Substitutions in an antibody Fv against a LuxR-type helix-turn-helix protein

The surface covered by the antibody was made of short helical stretches and an exposed loop, with charged side chains lying beside hydrophobic patches. It belonged to an HTH luxR-type domain-containing protein from Hyphomicrobiales. All structures and effects on binding described here came from a model's predictions, and none was measured.

Target sequence: MSCAEGCAMNHADRPSRIPLTRTELKCLRYVAQGWSDDEIGRSLILSRQEVESVLTNTINKLGTPNRSAAVAKADRLGLFSESLSGNPYPEATDHKKWS

Starting Fv: VH: QVQLVQSGAEVKKPGSSVKVSCKASGGNFNDYFMIWVRQAPGQGLEWMGRINGLVLMTNYAQKFQGRVTITADKSTTTAYMELSSLRSEDTAVYYCARLDLDDVDKGIEDWGQGTLVTVSS VL: DIQMTQSPSTLSASVGDRVTITCRASQSISDYLAWYQQKPGKAPKLLIYKASNLQSGVPSRFSGSGSGTEFTLTISSLQPDDFATYYCQQFYGPRLTFGQGTKLEIK

Here is the predicted structure of the unmutated complex.
């Protein structure tokens, strides 16, 4: 059985093309930087429960089993190099240094 | 262009409920909190609550906890505020407003036109 | 909820005056504070965000300062368009609150 016609209808289902919202990407980027959900919530004025829900959405959108896998997939797909307002991978100056 | 369009004025009796709608156009509903603020005649601004447009979770002011319900329908980009057990002190203009989820430093820039709710016997 | 207390409740002043309005929080809110201007029959207009940042399009005679529990809004040389009611508002957490307002009247 061939997929002659149906393959064209899968554009919206391709995981690497499902757009993350600005908030979803920011939350995932902070996870990659080692921030706790409380730290993320304070920075984005979200409750801790909202941060958890946002990250759950992000994990599901990327089709990954957990946050570590979501971070790795987002990095591999170049999603952290996309900029919403500037440099895509700035060092966090108001957070613990990475050394 | 961002527009927040609210439902029309209402006259209600004490003990009833009111549900005000706020249709958002422009932007992505998932990028914003929808916020409800009221102002009684000659009085100050009073925050009632917010709904997170991305995950649909709510936070309410303590004063309104138990009487207010804020909901949203993403398919119509409409938020709703329902206030129950109305009393004459609930006579006010009810505003919806938008706050950017990932740039909260900017404060509340976009406001609806307001909906007058009059509670009288 | 975090209480925000403004003073004075009413302020009378003349065109050209320098005026200062204060806002005190019941607990530290860092610099998560905004100032709004409201004229009768209109929705509020954002003036200052994050305690001291001037919103685009707001005249430079407006300025904000403070952090922690005490904040000020200053109008350096009052203009006729500035007679309005002013509100502070904290956004330190998910539960926002406004101050009770300061009405600025022409003397």
């Amino acid at each position: 059985m061939s997929c002659a016609e149906g393959c064209a209808m899968n554009h919206a289902d391709r995981p690497s093309r499902i757009p993350l919202t600005r908030t979803e990407l920011k939350c995932l980027r902070y996870v990659a930087q080692g921030w706790s959900d409380d730290e993320i919530g304070r920075s984005l004025i979200l409750s801790r429960q909202e941060v958890e829900s946002v990250l759950t959405n992000t994990i599901n959108k990327l089709g990954t089993p957990n946050r570590s896998a979501a971070v790795a997939k987002a990095d591999r797909l170049g999603l952290f190099s996309e900029s919403l307002s500037g440099n895509p991978y700035p060092e966090a100056t108001d957070h613990k240094k990475w050394s | 262009q961002v527009q927040l369009v609210q439902s029309g004025a209402e006259v209600k009796k004490p003990g009833s409920s009111v549900k005000v709608s706020c249709k958002a156009s422009g932007g992505n509903f998932n990028d914003y909190f929808m916020i409800w603020v009221r102002q009684a005649p000659g009085q100050g601004l009073e925050w009632m609550g917010r709904i997170n447009g991305l995950v649909l979770m709510t936070n309410y002011a303590q004063k309104f906890q138990g009487r207010v319900t804020i909901t949203a329908d993403k398919s119509t980009t409409t938020a709703y505020m329902e206030l129950s057990s109305l009393r004459s002190e609930d006579t006010a203009v009810y505003y919806c407003a938008r706050l950017d989820l990932d740039d909260v430093d900017k404060g509340i820039e976009d406001w609806g036109q307001g909906t007058l709710v009059t509670v009288s016997s | 909820d975090i209480q925000m207390t403004q003073s004075p409740s009413t302020l009378s002043a003349s065109v050209g005056d320098r005026v200062t309005i204060t806002c005190r929080a019941s607990q530290s809110i860092s610099d998560y504070l905004a100032w709004y201007q409201q004229k009768p029959g209109k929705a509020p207009k954002l003036l200052i965000y994050k305690a001291s940042n001037l919103q685009s399009g707001v005249p430079s005679r407006f300025s904000g300062s403070g952090s922690g529990t005490e904040f000020t809004l200053t109008i350096s040389s009052l203009q006729p368009d500035d007679f309005a009611t002013y509100y502070c508002q904290q956004f330190y957490g998910p539960r926002l609150t406004f101050g009770q307002g300061t009405k600025l009247e022409i003397k």

Residues are numbered sequentially along each chain, without an antibody numbering scheme. Antibody residues are marked heavy or light, and the rest belong to the target.

In the starting model, the heavy chain did most of the touching. Its CDR-H3 reached the helix bearing Arg22, Thr23 and Lys26, and also Leu44 and Ile45. CDR-H2 covered Thr23, Glu24 and the helix running from Gln49 to Val54, while CDR-H1 met Leu46 in the loop. Each mutant was built on the best design so far and compared with it.

1. Heavy D102Y made the modelled interface deteriorate. In CDR-H3, heavy Asp102 had formed a salt bridge with Arg22, lain against Arg22, Thr23 and Lys26, and made a backbone hydrogen bond with Lys26. The mutant could not be placed reliably on the target. A bulky, neutral ring was probably a poor replacement for a carboxylate beside two basic residues.

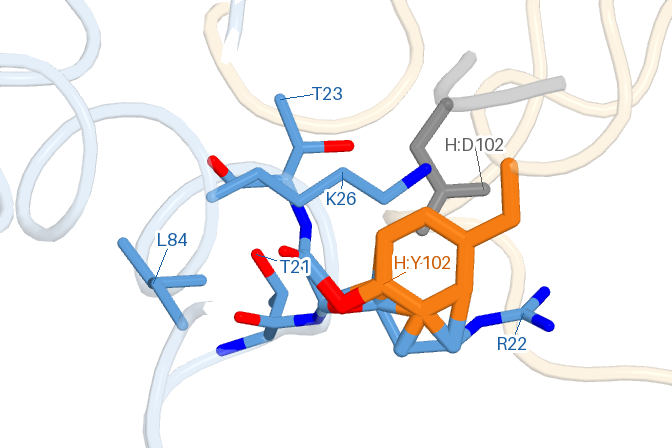
Heavy D102Y near target Arg22, Thr23 and Lys26, with the old side chain gray, the new one orange and the target's residues blue. Here and below, any dashes link polar atoms that lie close in one sampled model; some don't hold up in repeat predictions, and the text doesn't count them.

2. With heavy F33W/light P94R, the modelled interface deteriorated. Heavy Phe33 in CDR-H1 had rested on Leu46, and light Pro94 in CDR-L3 had just grazed Ser47. No dependable binding arrangement emerged. A larger ring or a new charge might have disturbed this largely hydrophobic loop, but the two effects could not be separated.

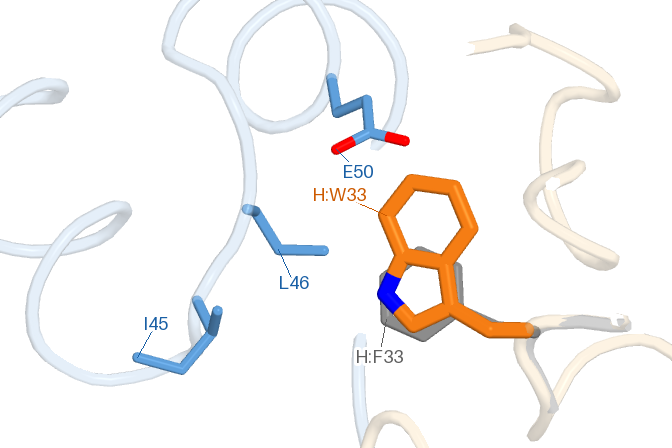
Heavy F33W beside target Ile45, Leu46 and Glu50, with the mutant laid onto the earlier design's pose.

3. Heavy R50V/L54I led to a deterioration of the modelled interface. Both positions lay in CDR-H2. Heavy Arg50 had paired with Glu50 and hydrogen-bonded to the Ile45 backbone, while heavy Leu54 had nestled against Thr23, Glu24 and Val54. The mutant's placement was uncertain. Valine could supply neither of the arginine's polar interactions, a plausible cause, although isoleucine's different branching may also have mattered.

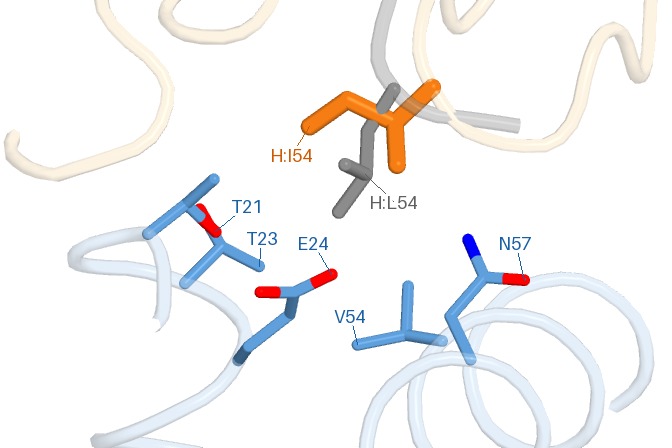
Heavy L54I near target Thr23, Glu24 and Val54, with the mutant laid onto the earlier design's pose.

4. Light P94L improved the modelled interface greatly. Where the proline had only brushed Ser47, the leucine lay across Ile45, Leu46 and Ser47. Its longer aliphatic side chain presumably covered hydrophobic surface that proline could not reach, giving CDR-L3 a real hold on the loop. This mutant became the best design so far.

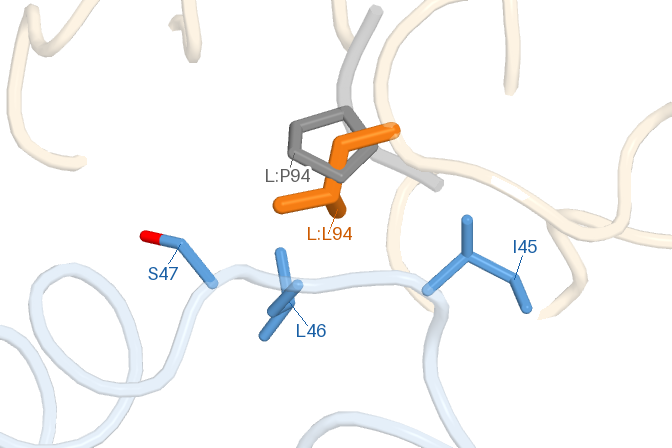
Light P94L against target Ile45, Leu46 and Ser47.

5. The modelled interface deteriorated with heavy N59H/light L94F. In CDR-H2, the histidine made fuller contact with Glu50 than the asparagine had. The phenylalanine kept Ile45 and Ser47 but lost Leu46. A flat ring may have fitted the loop less well than branched leucine, though neither substitution was tested alone. Light Leu94 stayed.

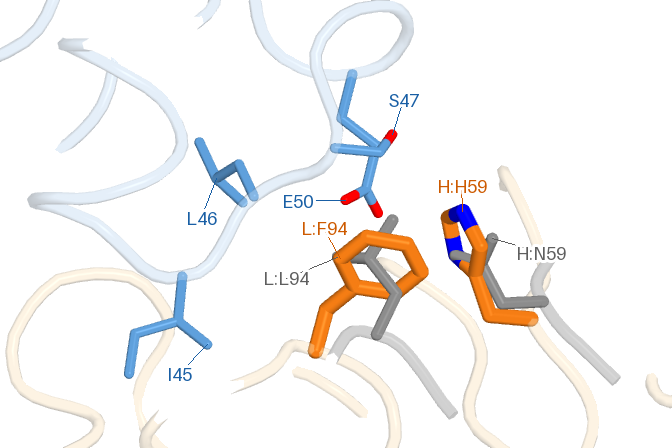
Light L94F and heavy N59H beside target Ile45, Leu46, Ser47 and Glu50.

6. Heavy L54Y caused the modelled interface to deteriorate sharply. The leucine had fitted among Thr23, Glu24 and Val54, where two helices came together, and with tyrosine the model found no convincing complex. The site was probably too confined for a long, rigid aromatic side chain.

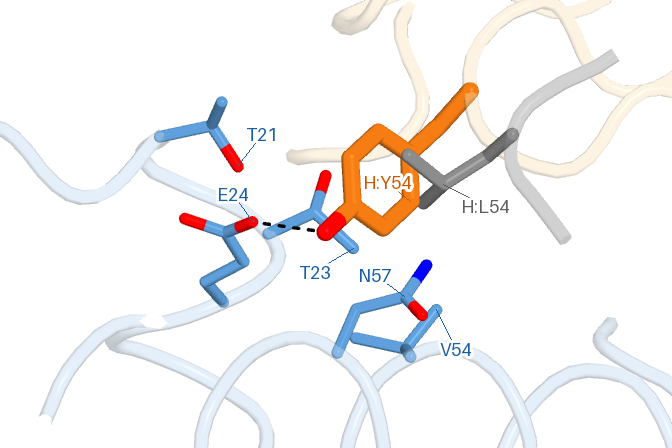
Heavy L54Y near target Thr23, Glu24 and Val54.

7. Heavy D102Y, now in the presence of light Leu94, again made the modelled interface deteriorate. This time the contacts could be read. The tyrosine lay against Arg22 and Lys26 and kept the backbone hydrogen bond to Lys26, but the salt bridge to Arg22 was gone. Heavy Leu101 gained contact with Thr23, as did light Phe91 and Leu96 with Ile45. The extra packing apparently did not make up for the lost charge pair.

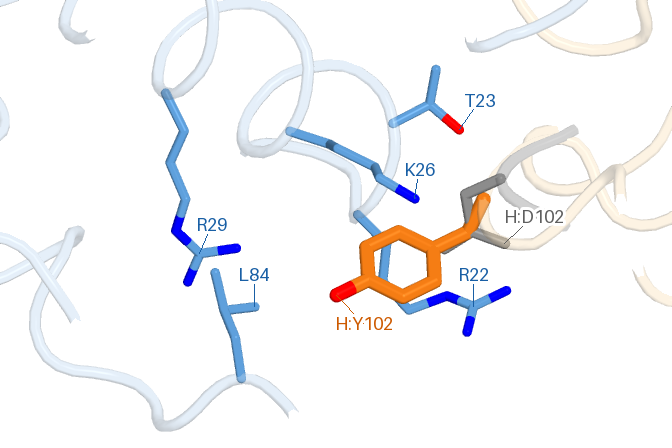
Heavy D102Y beside target Arg22, Thr23 and Lys26.

8. On introducing heavy V55H, the modelled interface deteriorated markedly. This CDR-H2 valine had sat on Ser53 and Val54, on the face of a helix. The histidine mutant had no well-defined position on the target, which suggested that a larger, polar ring could not replace a compact hydrophobic contact.

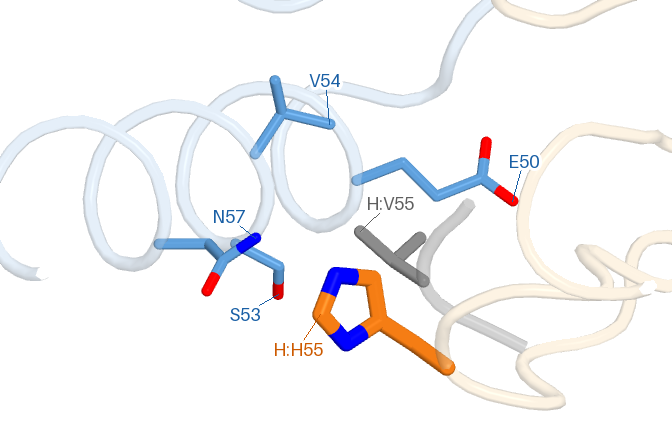
Heavy V55H near target Glu50, Ser53 and Val54.

9. Light L96Q brought an improvement in the modelled interface. The CDR-L3 leucine had made no consistent contact with the target, and the glutamine only skimmed Ile45. So marginal a contact did not explain the gain, and an indirect effect on the neighbouring loops was only a possibility. The substitution was carried forward with light P94L.

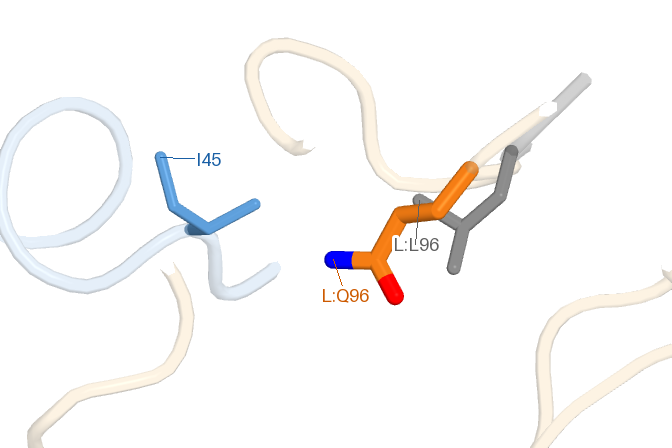
Light L96Q near target Ile45.

10. Heavy L54K produced a severe deterioration of the modelled interface. The antibody adopted a different pose, in which the lysine lay against Arg67, close to a charge of its own sign, in place of the leucine's contacts with Thr23, Glu24 and Val54. The nearby Glu24 might have seemed a natural partner for lysine, but the original site appeared to need a hydrophobic side chain of the proper shape.

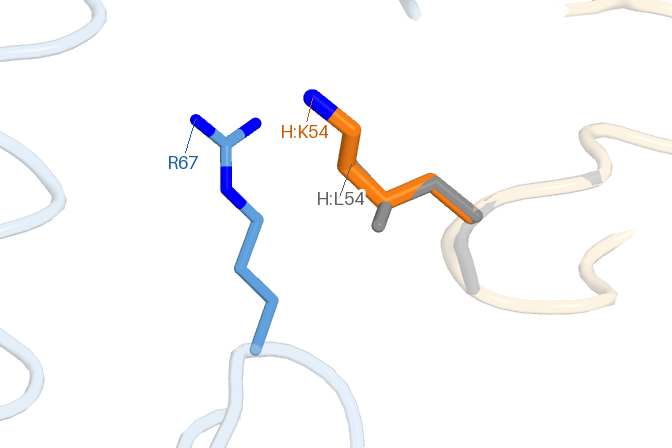
Heavy L54K near target Arg67, with the old binder laid onto the new pose.

11. With heavy D102K/light Y92W, the modelled interface deteriorated substantially. Heavy Asp102 had been bridging to Arg22, touching Thr23 and bonding through the backbone to Lys26. Light Tyr92 in CDR-L3 had leaned on Arg42 and made a backbone hydrogen bond with it. The model could not settle on a placement for the mutant. Reversing the charge beside Arg22 and Lys26 was the likelier problem, but the tryptophan could not be cleared.

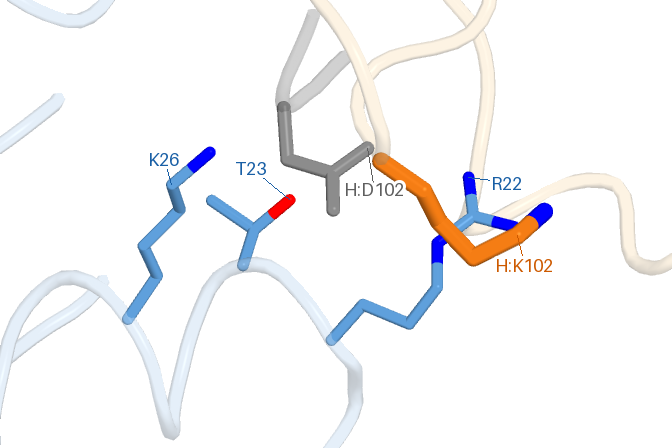
Heavy D102K near target Arg22, Thr23 and Lys26, with the mutant laid onto the earlier design's pose.

12. Heavy V55I added a single carbon, and the modelled interface deteriorated. The isoleucine retained Ser53 and Val54 and also reached Glu50, while heavy Asn52 lost its packing against that glutamate. The extra bulk may have crowded its neighbour. Together with the histidine result, this pointed to little spare room at heavy position 55.

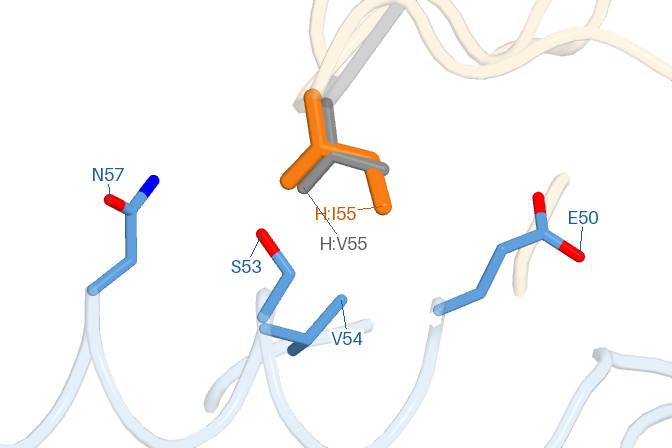
Heavy V55I against target Glu50, Ser53 and Val54.

13. The modelled interface deteriorated after heavy L54M. Methionine kept all of the leucine's partners and added Thr21, and heavy Asp102 gained contact with Lys26 and a backbone hydrogen bond with Thr23. However, heavy Asp31 in CDR-H1 lost its salt bridge and packing with Arg22, and light Tyr92 lost its backbone hydrogen bond with Arg42. The longer chain may have nudged the antibody enough to cost those distant interactions.

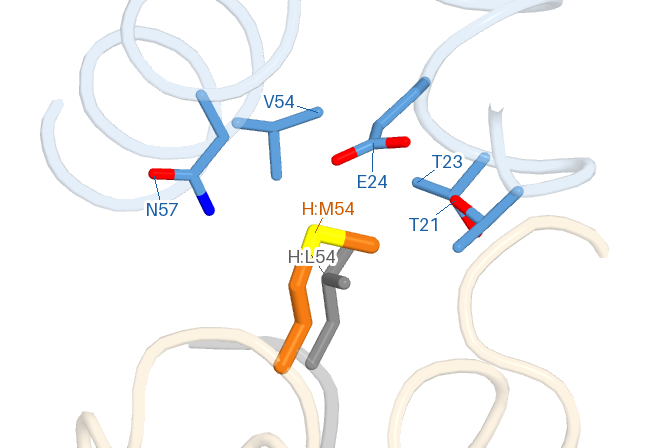
Heavy L54M against target Thr21, Thr23, Glu24 and Val54.

14. Heavy N52Q made the modelled interface deteriorate badly. The CDR-H2 asparagine had lain against Glu50 and hydrogen-bonded to it, whereas the glutamine made only glancing contacts with Thr23, Leu46 and Glu50. The pose shifted, and the backbone hydrogen bonds from heavy Asp102 to Lys26 and light Tyr92 to Arg42 disappeared. One more methylene seemingly put the same amide in the wrong place.

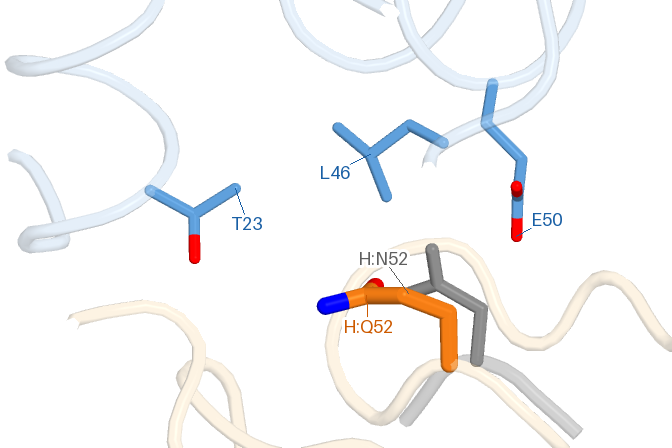
Heavy N52Q near target Thr23, Leu46 and Glu50.

15. Heavy F33K/D103E improved the modelled interface. The lysine gave up the phenylalanine's contact with Leu46 and only lightly met Leu44 and Ile45. At heavy position 103 in CDR-H3, neither acid touched the target consistently. Heavy Arg50 also lost its hydrogen bond to the Ile45 backbone, and heavy Asn52 its packing against Glu50. These contacts did not account for the gain, and neither substitution could be credited alone. Both were kept.

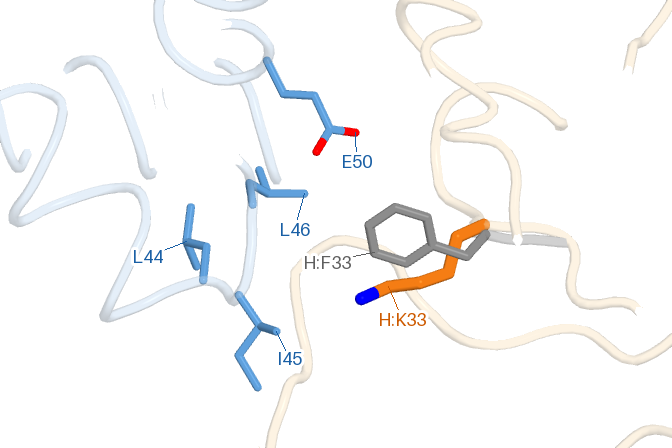
Heavy F33K near target Leu44, Ile45, Leu46 and Glu50.

The best design overall therefore carried heavy F33K/D103E and light P94L/L96Q. Its modelled interface was greatly improved over the start and was predicted with confidence.

Final Fv: VH: QVQLVQSGAEVKKPGSSVKVSCKASGGNFNDYKMIWVRQAPGQGLEWMGRINGLVLMTNYAQKFQGRVTITADKSTTTAYMELSSLRSEDTAVYYCARLDLDEVDKGIEDWGQGTLVTVSS VL: DIQMTQSPSTLSASVGDRVTITCRASQSISDYLAWYQQKPGKAPKLLIYKASNLQSGVPSRFSGSGSGTEFTLTISSLQPDDFATYYCQQFYGLRQTFGQGTKLEIK

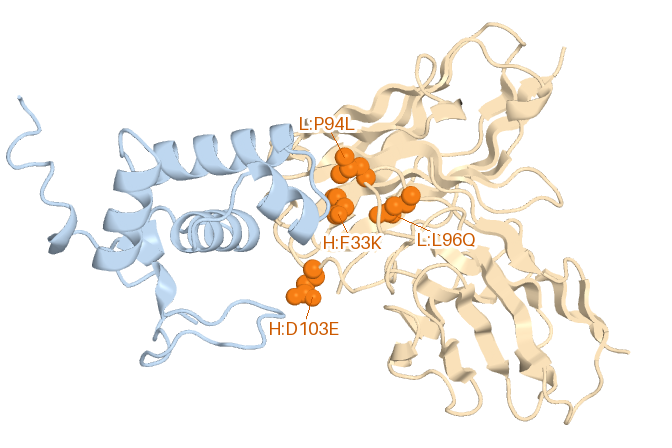
The final complex, with the target pale blue, the antibody pale orange and the side chains that differ from the start as orange spheres.

For this target, the predictions favored acids around Arg22, supplied by heavy Asp31, Asp100 and Asp102, and a salt bridge and hydrogen bond to Glu50 from heavy Arg50 and the short amide of heavy Asn52. Between these polar anchors they favored closely fitted aliphatic side chains: heavy Leu54 against Thr23, Glu24 and Val54, heavy Val55 on Ser53 and Val54, and light Leu94 across Ile45, Leu46 and Ser47. Heavy Met57, Leu101 and Val104 added packing but were never varied. Light Gln96 and the heavy Lys33/Glu103 pair were also preferred, for reasons that remained unclear. The changes to avoid were removing the acid at heavy position 102, lengthening heavy Asn52, and putting larger or charged side chains at heavy positions 54 and 55, where even conservative replacements gained contacts yet gave a poorer predicted interface.